# Substitutions in a nanobody directed at 5-hydroxyisourate hydrolase

A leucine on a strand of bacterial 5-hydroxyisourate hydrolase marked the site studied here, where three side chains of the starting nanobody converged on it. All structures and binding effects were predicted by computation, and none was measured.

Target sequence: MSAITTHVLDTSRGCPASGVLVVLEVGDDGGYREVGRGTTDGDGRQKGLLPPGERPLQGRYRLTFHTGAYYAALGCESFYPTVSILFEIRDPAQHHHVPLLLSPHGYTTYRGS

Starting nanobody: QVQLQESGGGLVQAGGSLRLSCAASGRTSGIIPIGWFRQAPGKEREFVATVYPRIGLIVYADFVKGRFTLSRDNAKNMVYLQMNSLKPEDTAVYYCGALAPVDEDDDDDLAFYWGQGTQVTVSS

Modelled complex:
Amino acid sequence: MSAITTHVLDTSRGCPASGVLVVLEVGDDGGYREVGRGTTDGDGRQKGLLPPGERPLQGRYRLTFHTGAYYAALGCESFYPTVSILFEIRDPAQHHHVPLLLSPHGYTTYRGS
Amino acid sequence: QVQLQESGGGLVQAGGSLRLSCAASGRTSGIIPIGWFRQAPGKEREFVATVYPRIGLIVYADFVKGRFTLSRDNAKNMVYLQMNSLKPEDTAVYYCGALAPVDEDDDDDLAFYWGQGTQVTVSS
Repeated sequence: MSAITTHVLDTSRGCPASGVLVVLEVGDDGGYREVGRGTTDGDGRQKGLLPPGERPLQGRYRLTFHTGAYYAALGCESFYPTVSILFEIRDPAQHHHVPLLLSPHGYTTYRGS
Repeated sequence: QVQLQESGGGLVQAGGSLRLSCAASGRTSGIIPIGWFRQAPGKEREFVATVYPRIGLIVYADFVKGRFTLSRDNAKNMVYLQMNSLKPEDTAVYYCGALAPVDEDDDDDLAFYWGQGTQVTVSS
């Protein structure tokens, strides 16, 4: 299991959001640098953004969800081209689950256990 | 697990009102949003209104804004949909739906939970 995971759930359709491209970046002095990417599976999960067993360094990270493309493939209009969530890892030993509850004109995120 | 039971559907003339109720039981403290969806014959299920209990946010679909009001009685674990100015186009099965953890000890494993549905029929 990767140290950083996400779960995308389409609250407007009442189902997981499958096939959403998710990009993970790490912050440093020059901005943000990509360290992993993948698409959500049939359950709306992405579990492989970092190599298995690899712990991220303490620092700032950005998850970018390509939600606009997801809704476009469904023939739905939506407001956000992408959704980006900035978060901080203070304890690298902990697992960091950053889910996205998604609808065409709104979203909610929270830190999971 | 969360369990949901709807009531309050029925037949009403256009312009009339109905109040739908959803009783939530089981692990209700884990509900993230809870609210109403509907499905008309031959159509996909569509969003009507939900509440995010932790933050108090209520979200309505554009087509119901101003006619329907979602409310909640936390003490009774009830969610209500007051539907006013009903139109024949509102005819559908109305489902109470909630997003909640599958396991009491693991908030990372989320699932949608649905009631059995309640029929609303609006005659012209």

Residues were numbered sequentially along each chain, without an antibody numbering scheme. In the starting model, the binder's CDR3 residues L99, L110 and F112 surrounded that leucine, target L9, while binder D109 formed a salt bridge with target R45. Framework residues met target S12, R13 and G14. Each trial altered the incumbent, the best design up to that point, and was compared with it.

## Trial 1: F112H

The predicted effect of F112H on binding was detrimental. The binder's phenylalanine had rested against target L9, G14 and C15, whereas the histidine variant could not be placed with confidence. A smaller, more polar ring probably suited this largely nonpolar patch less well.

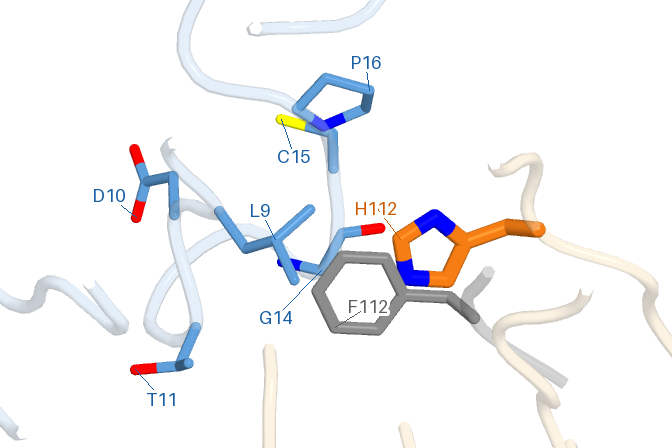
F112H near target L9, G14 and C15, with the old side chain in gray, the new one in orange and target residues in blue. In every panel, a dashed line is a polar contact in that particular model; the text follows the consensus of the predictions, so the two can differ.

## Trial 2: L110V

L110V likely made the nanobody a looser binder than the incumbent. The leucine had touched target H7 and L9, and the variant had no reliable pose. Valine is shorter and branches next to the backbone, so it may have fitted that surface poorly.

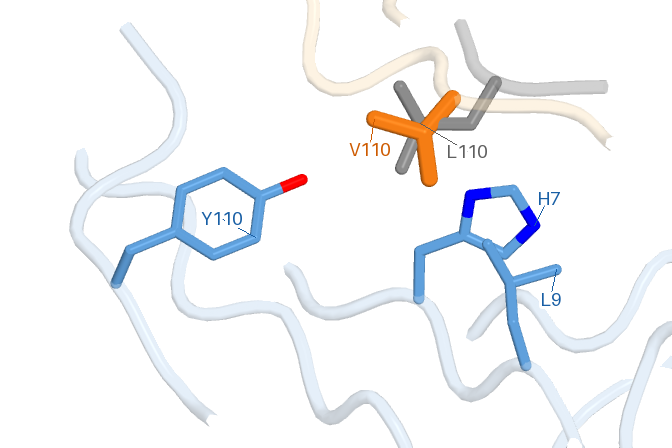
L110V beside target H7, L9 and Y110.

## Trial 3: D107P

With D107P, predicted binding came out stronger, and the variant became the incumbent. This CDR3 aspartate had only grazed target S113, and proline made no persistent contact, so the contacts did not explain the gain. Proline may have stiffened the loop or usefully trimmed its negative charge.

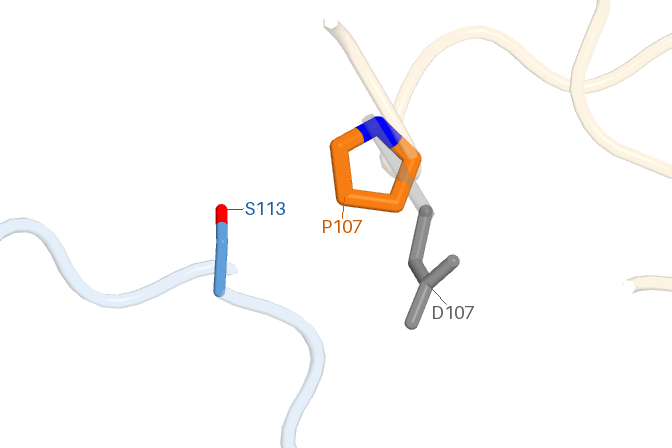
D107P near target S113.

## Trial 4: D109E and F112I

With D109E and F112I, the modelled hold on the target loosened greatly. Binder D109 had paired with target R45, and F112 had covered target L9, G14 and C15; the variant's placement was uncertain. Glutamate kept the charge on a longer arm and isoleucine gave up the flat ring, but their effects could not be separated.

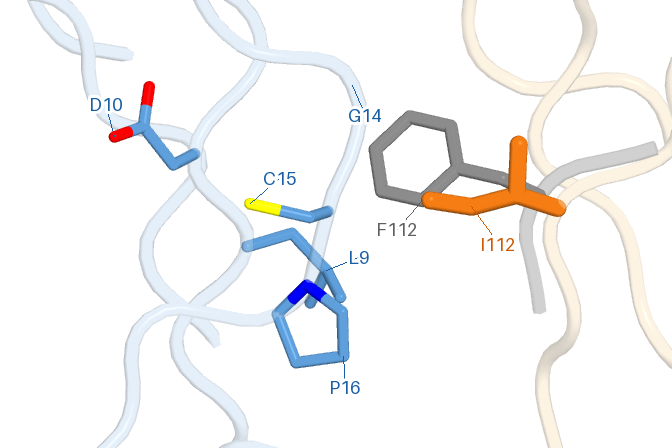
F112I near target L9, G14 and C15, with the variant laid onto the earlier design's pose.

## Trial 5: D109N

For predicted binding, D109N was essentially inconsequential, and the incumbent stayed. Asparagine replaced the salt bridge to target R45 with a hydrogen bond, suggesting that a negative charge was dispensable here.

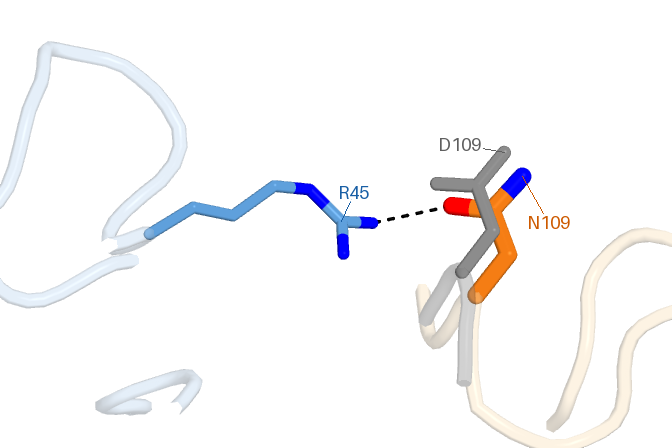
D109N beside target R45.

## Trial 6: Y52K and L110Y

The computed effect of Y52K with L110Y was detrimental. Binder Y52, in CDR2, had brushed target T11, L101 and T108, while L110 had lain against target L9. The variant yielded no dependable pose. Either the new positive charge or the bulkier ring could have been responsible.

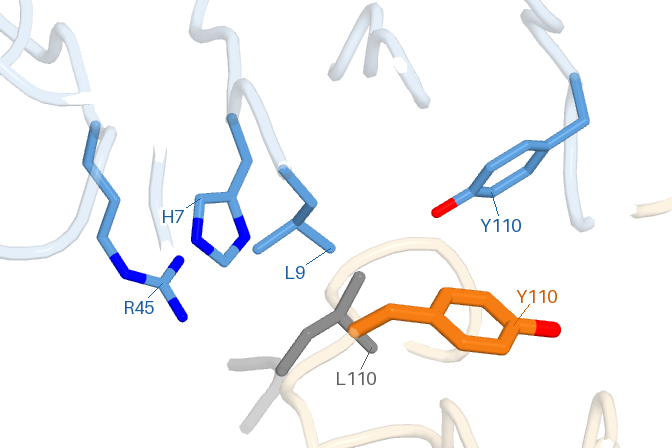
L110Y near target H7, L9, R45 and Y110.

## Trial 7: D108Q

D108Q likely made the nanobody a looser binder. The CDR3 aspartate had hydrogen-bonded to the side chain and backbone of target S113 and, through its own backbone, to target R45. Glutamine kept contact with target H97 but bonded to the backbone of target G112 instead. Binder L110 gained a backbone hydrogen bond to target H7 and contact with target Y110, which apparently did not compensate.

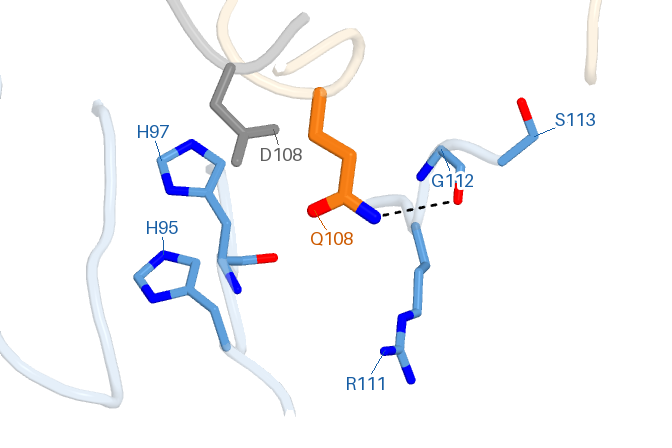
D108Q near target H97, G112 and S113.

## Trial 8: F112N

With F112N, predicted binding came out far weaker than for the incumbent, and no trustworthy pose emerged. A small, polar amide presumably could not replace the phenyl ring over target L9, G14 and C15, in keeping with the histidine result.

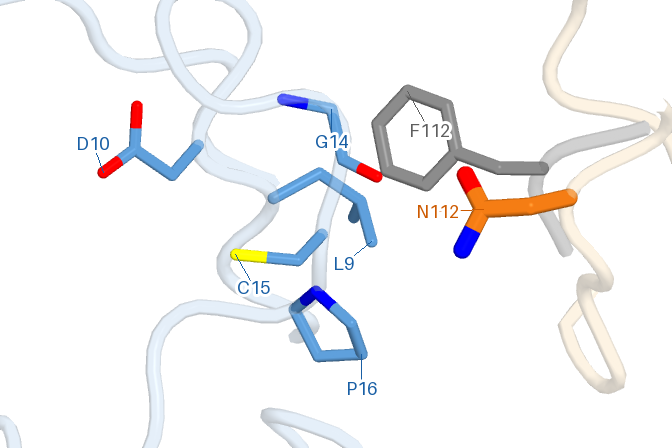
F112N near target L9, G14 and C15, with the variant laid onto the earlier design's pose.

## Trial 9: Y52E and L57R

With Y52E and L57R, the modelled hold tightened, and both CDR2 substitutions were carried forward. Glutamate exchanged the tyrosine's faint contacts for a hydrogen bond to target S103. Arginine just reached target H105, where leucine had made no lasting contact.

The pose also shifted. Binder I34 and P53 met target T11, and P53 met target L101, while binder L99 left target L9 and binder D108 lost contact with target H97 and the S113 backbone. The gain may have reflected this reseating as much as either side chain.

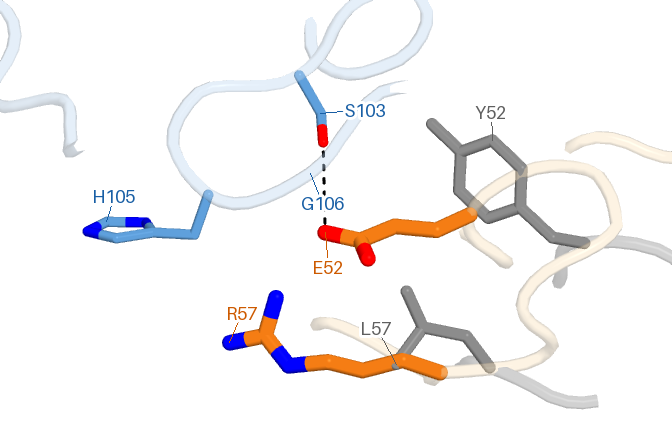
Y52E and L57R near target S103, H105 and G106, with the old binder laid onto the new pose.

## Trial 10: E52Y and P107D

For predicted binding, E52Y with P107D was very harmful. The restored tyrosine lost the hydrogen bond to target S103 and only skimmed target T11, L101 and T108; binder position 107 had no stable contact either way. The pose moved again, recovering starting contacts with target L9, S12 and R13 but losing those of binder I34 and P53. Because R57 remained, it was evidently insufficient alone to sustain the earlier gains.

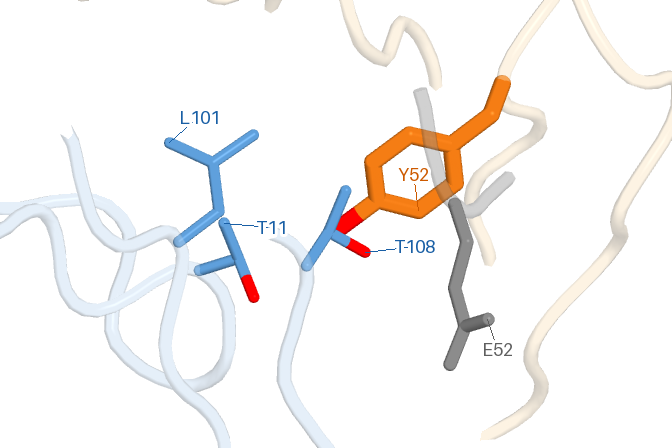
E52Y near target T11, L101 and T108, with the old binder laid onto the new pose.

## Trial 11: P33L

The predicted effect of P33L was favorable, and it joined the incumbent. The CDR1 proline had made no consistent contact, whereas leucine settled against target T11, displacing binder I34 and P53 in that role. Binder I32 gained contact with target Y110, and framework F47 met target S12 with a backbone-to-backbone hydrogen bond, although binder E52 lost its bond to target S103. Leucine's longer reach and freer backbone plausibly improved the fit along this target loop.

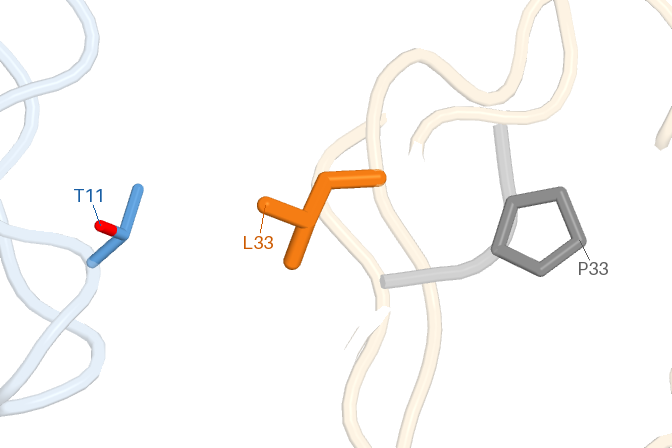
P33L beside target T11, with the old binder laid onto the new pose.

## Trial 12: D108Y and D109W

D108Y with D109W likely made the nanobody a tighter binder, and both were retained. At binder position 108, tyrosine gave up hydrogen bonds to target S113 but lay against target H95, H97 and S113, its backbone bonding to H97. Tryptophan traded the lone salt bridge for contact with target M1, T5, H7, R45, K47 and H97. Binder L110 also gained a backbone hydrogen bond to target H7.

Aromatic rings pack well against histidine, arginine and lysine, so broader coverage probably outweighed the lost polar bonds. This trial did not isolate either substitution.

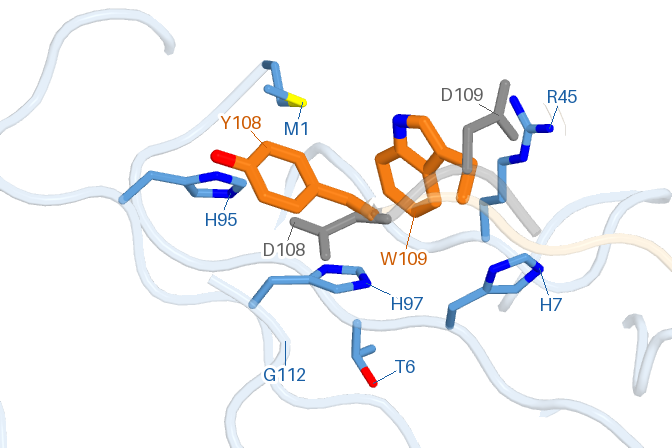
D108Y and D109W near target M1, H7, R45, H95 and H97.

## Trial 13: Y108N and F112Y

With Y108N and F112Y, predicted binding came out about equal, leaving the incumbent in place. Asparagine lost target H95 but kept the backbone bond to target H97 and added a bond to the S113 backbone. Tyrosine at binder position 112 retained target G14 and C15 but not L9. Both seemed tolerable, although opposing effects could have cancelled.

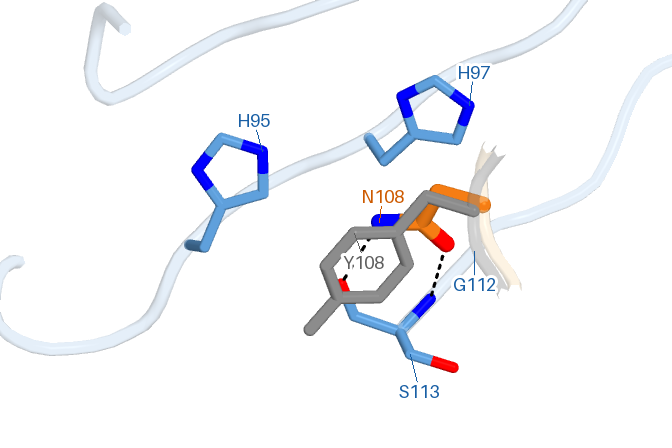
Y108N near target H95, H97, G112 and S113.

## Trial 14: R57V and L99R

With R57V and L99R, the modelled hold loosened sharply. Valine lost the hydrogen bond that binder R57 had by then formed with target T108. Binder L99 had covered target L9 and L101, but its arginine replacement engaged target V35 and E54 in a different pose. A charge was probably unwelcome against the two leucines, though R57V may have contributed.

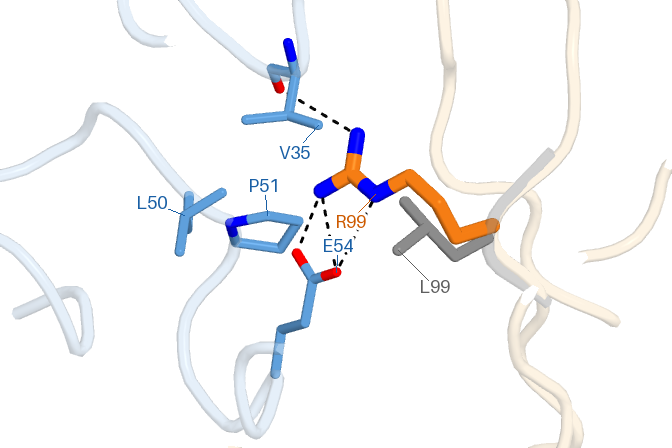
L99R near target V35 and E54, with the old binder laid onto the new pose.

## Trial 15: L110Q and F112W

For predicted binding, L110Q with F112W was severely harmful. Glutamine preserved the backbone bond to target H7 but lost target L9. Tryptophan kept target G14 and C15, reached T11 and bonded to the C15 backbone, yet it too left L9. Uncovering that leucine from two sides was a plausible cause.

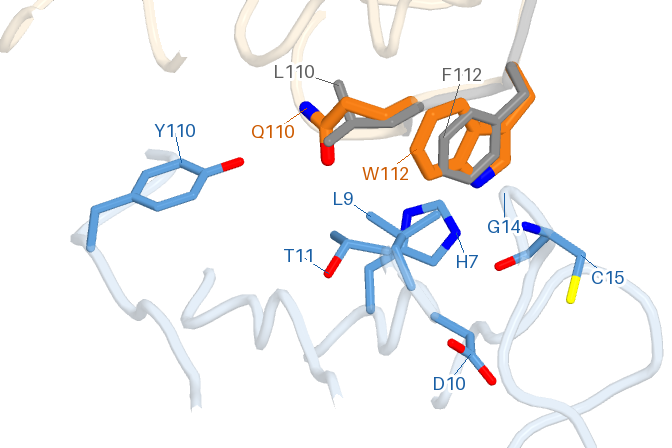
L110Q and F112W near target H7, L9, T11, G14 and C15.

## Trial 16: W109V and L110I

The computed effect of W109V with L110I was strongly detrimental. Of the tryptophan's broad footprint, valine retained only target R45. Isoleucine touched target H7 and L9 but lacked the backbone bond to H7. Either loss could have mattered.

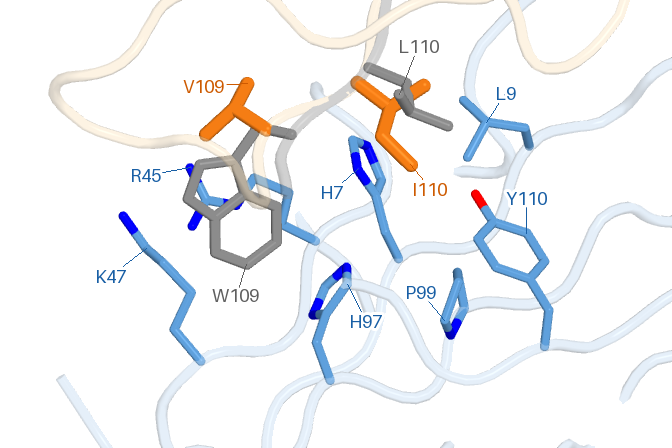
W109V and L110I near target H7, L9, R45, K47 and H97.

## The final design and the target's preferences

The best design came from trial 12. It carried P33L, Y52E, L57R, D107P, D108Y and D109W, had a confidently modelled interface, and was predicted to bind far better than the starting nanobody.

Final nanobody: QVQLQESGGGLVQAGGSLRLSCAASGRTSGIILIGWFRQAPGKEREFVATVEPRIGRIVYADFVKGRFTLSRDNAKNMVYLQMNSLKPEDTAVYYCGALAPVDEDDPYWLAFYWGQGTQVTVSS

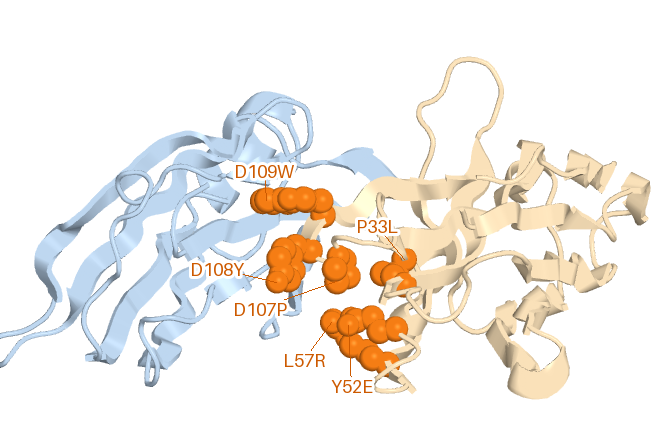
The whole final complex, with the target in pale blue, the binder in pale orange and side chains that differ from the start as orange spheres.

The predictions favored a nonpolar core around target L9, supplied by leucines at binder positions 99 and 110 and a phenyl ring at 112 that also covered target G14 and C15. Beside it, they favored tryptophan at binder position 109, spread across target H7, R45 and H97, over the original salt bridge, at least when paired with tyrosine at 108. Position 108 appeared more permissive in that setting, since asparagine was tolerated alongside F112Y.

Around the core, the models favored binder L33 against target T11, proline at binder position 107, and the binder's E52 and R57 together, both finally hydrogen-bonded to target T108. Binder I32 and R54 flanked target Y110. The framework completed the interface, with F47 on target S12, E44 paired with target R13, and F37 and W114 on target G14.

The predictions argued against histidine or asparagine at binder position 112, valine at 110, and glutamine in place of D108. Less directly, because the evidence came from paired substitutions, they disfavored a charge at 99, other replacements of L110, and shrinking W109.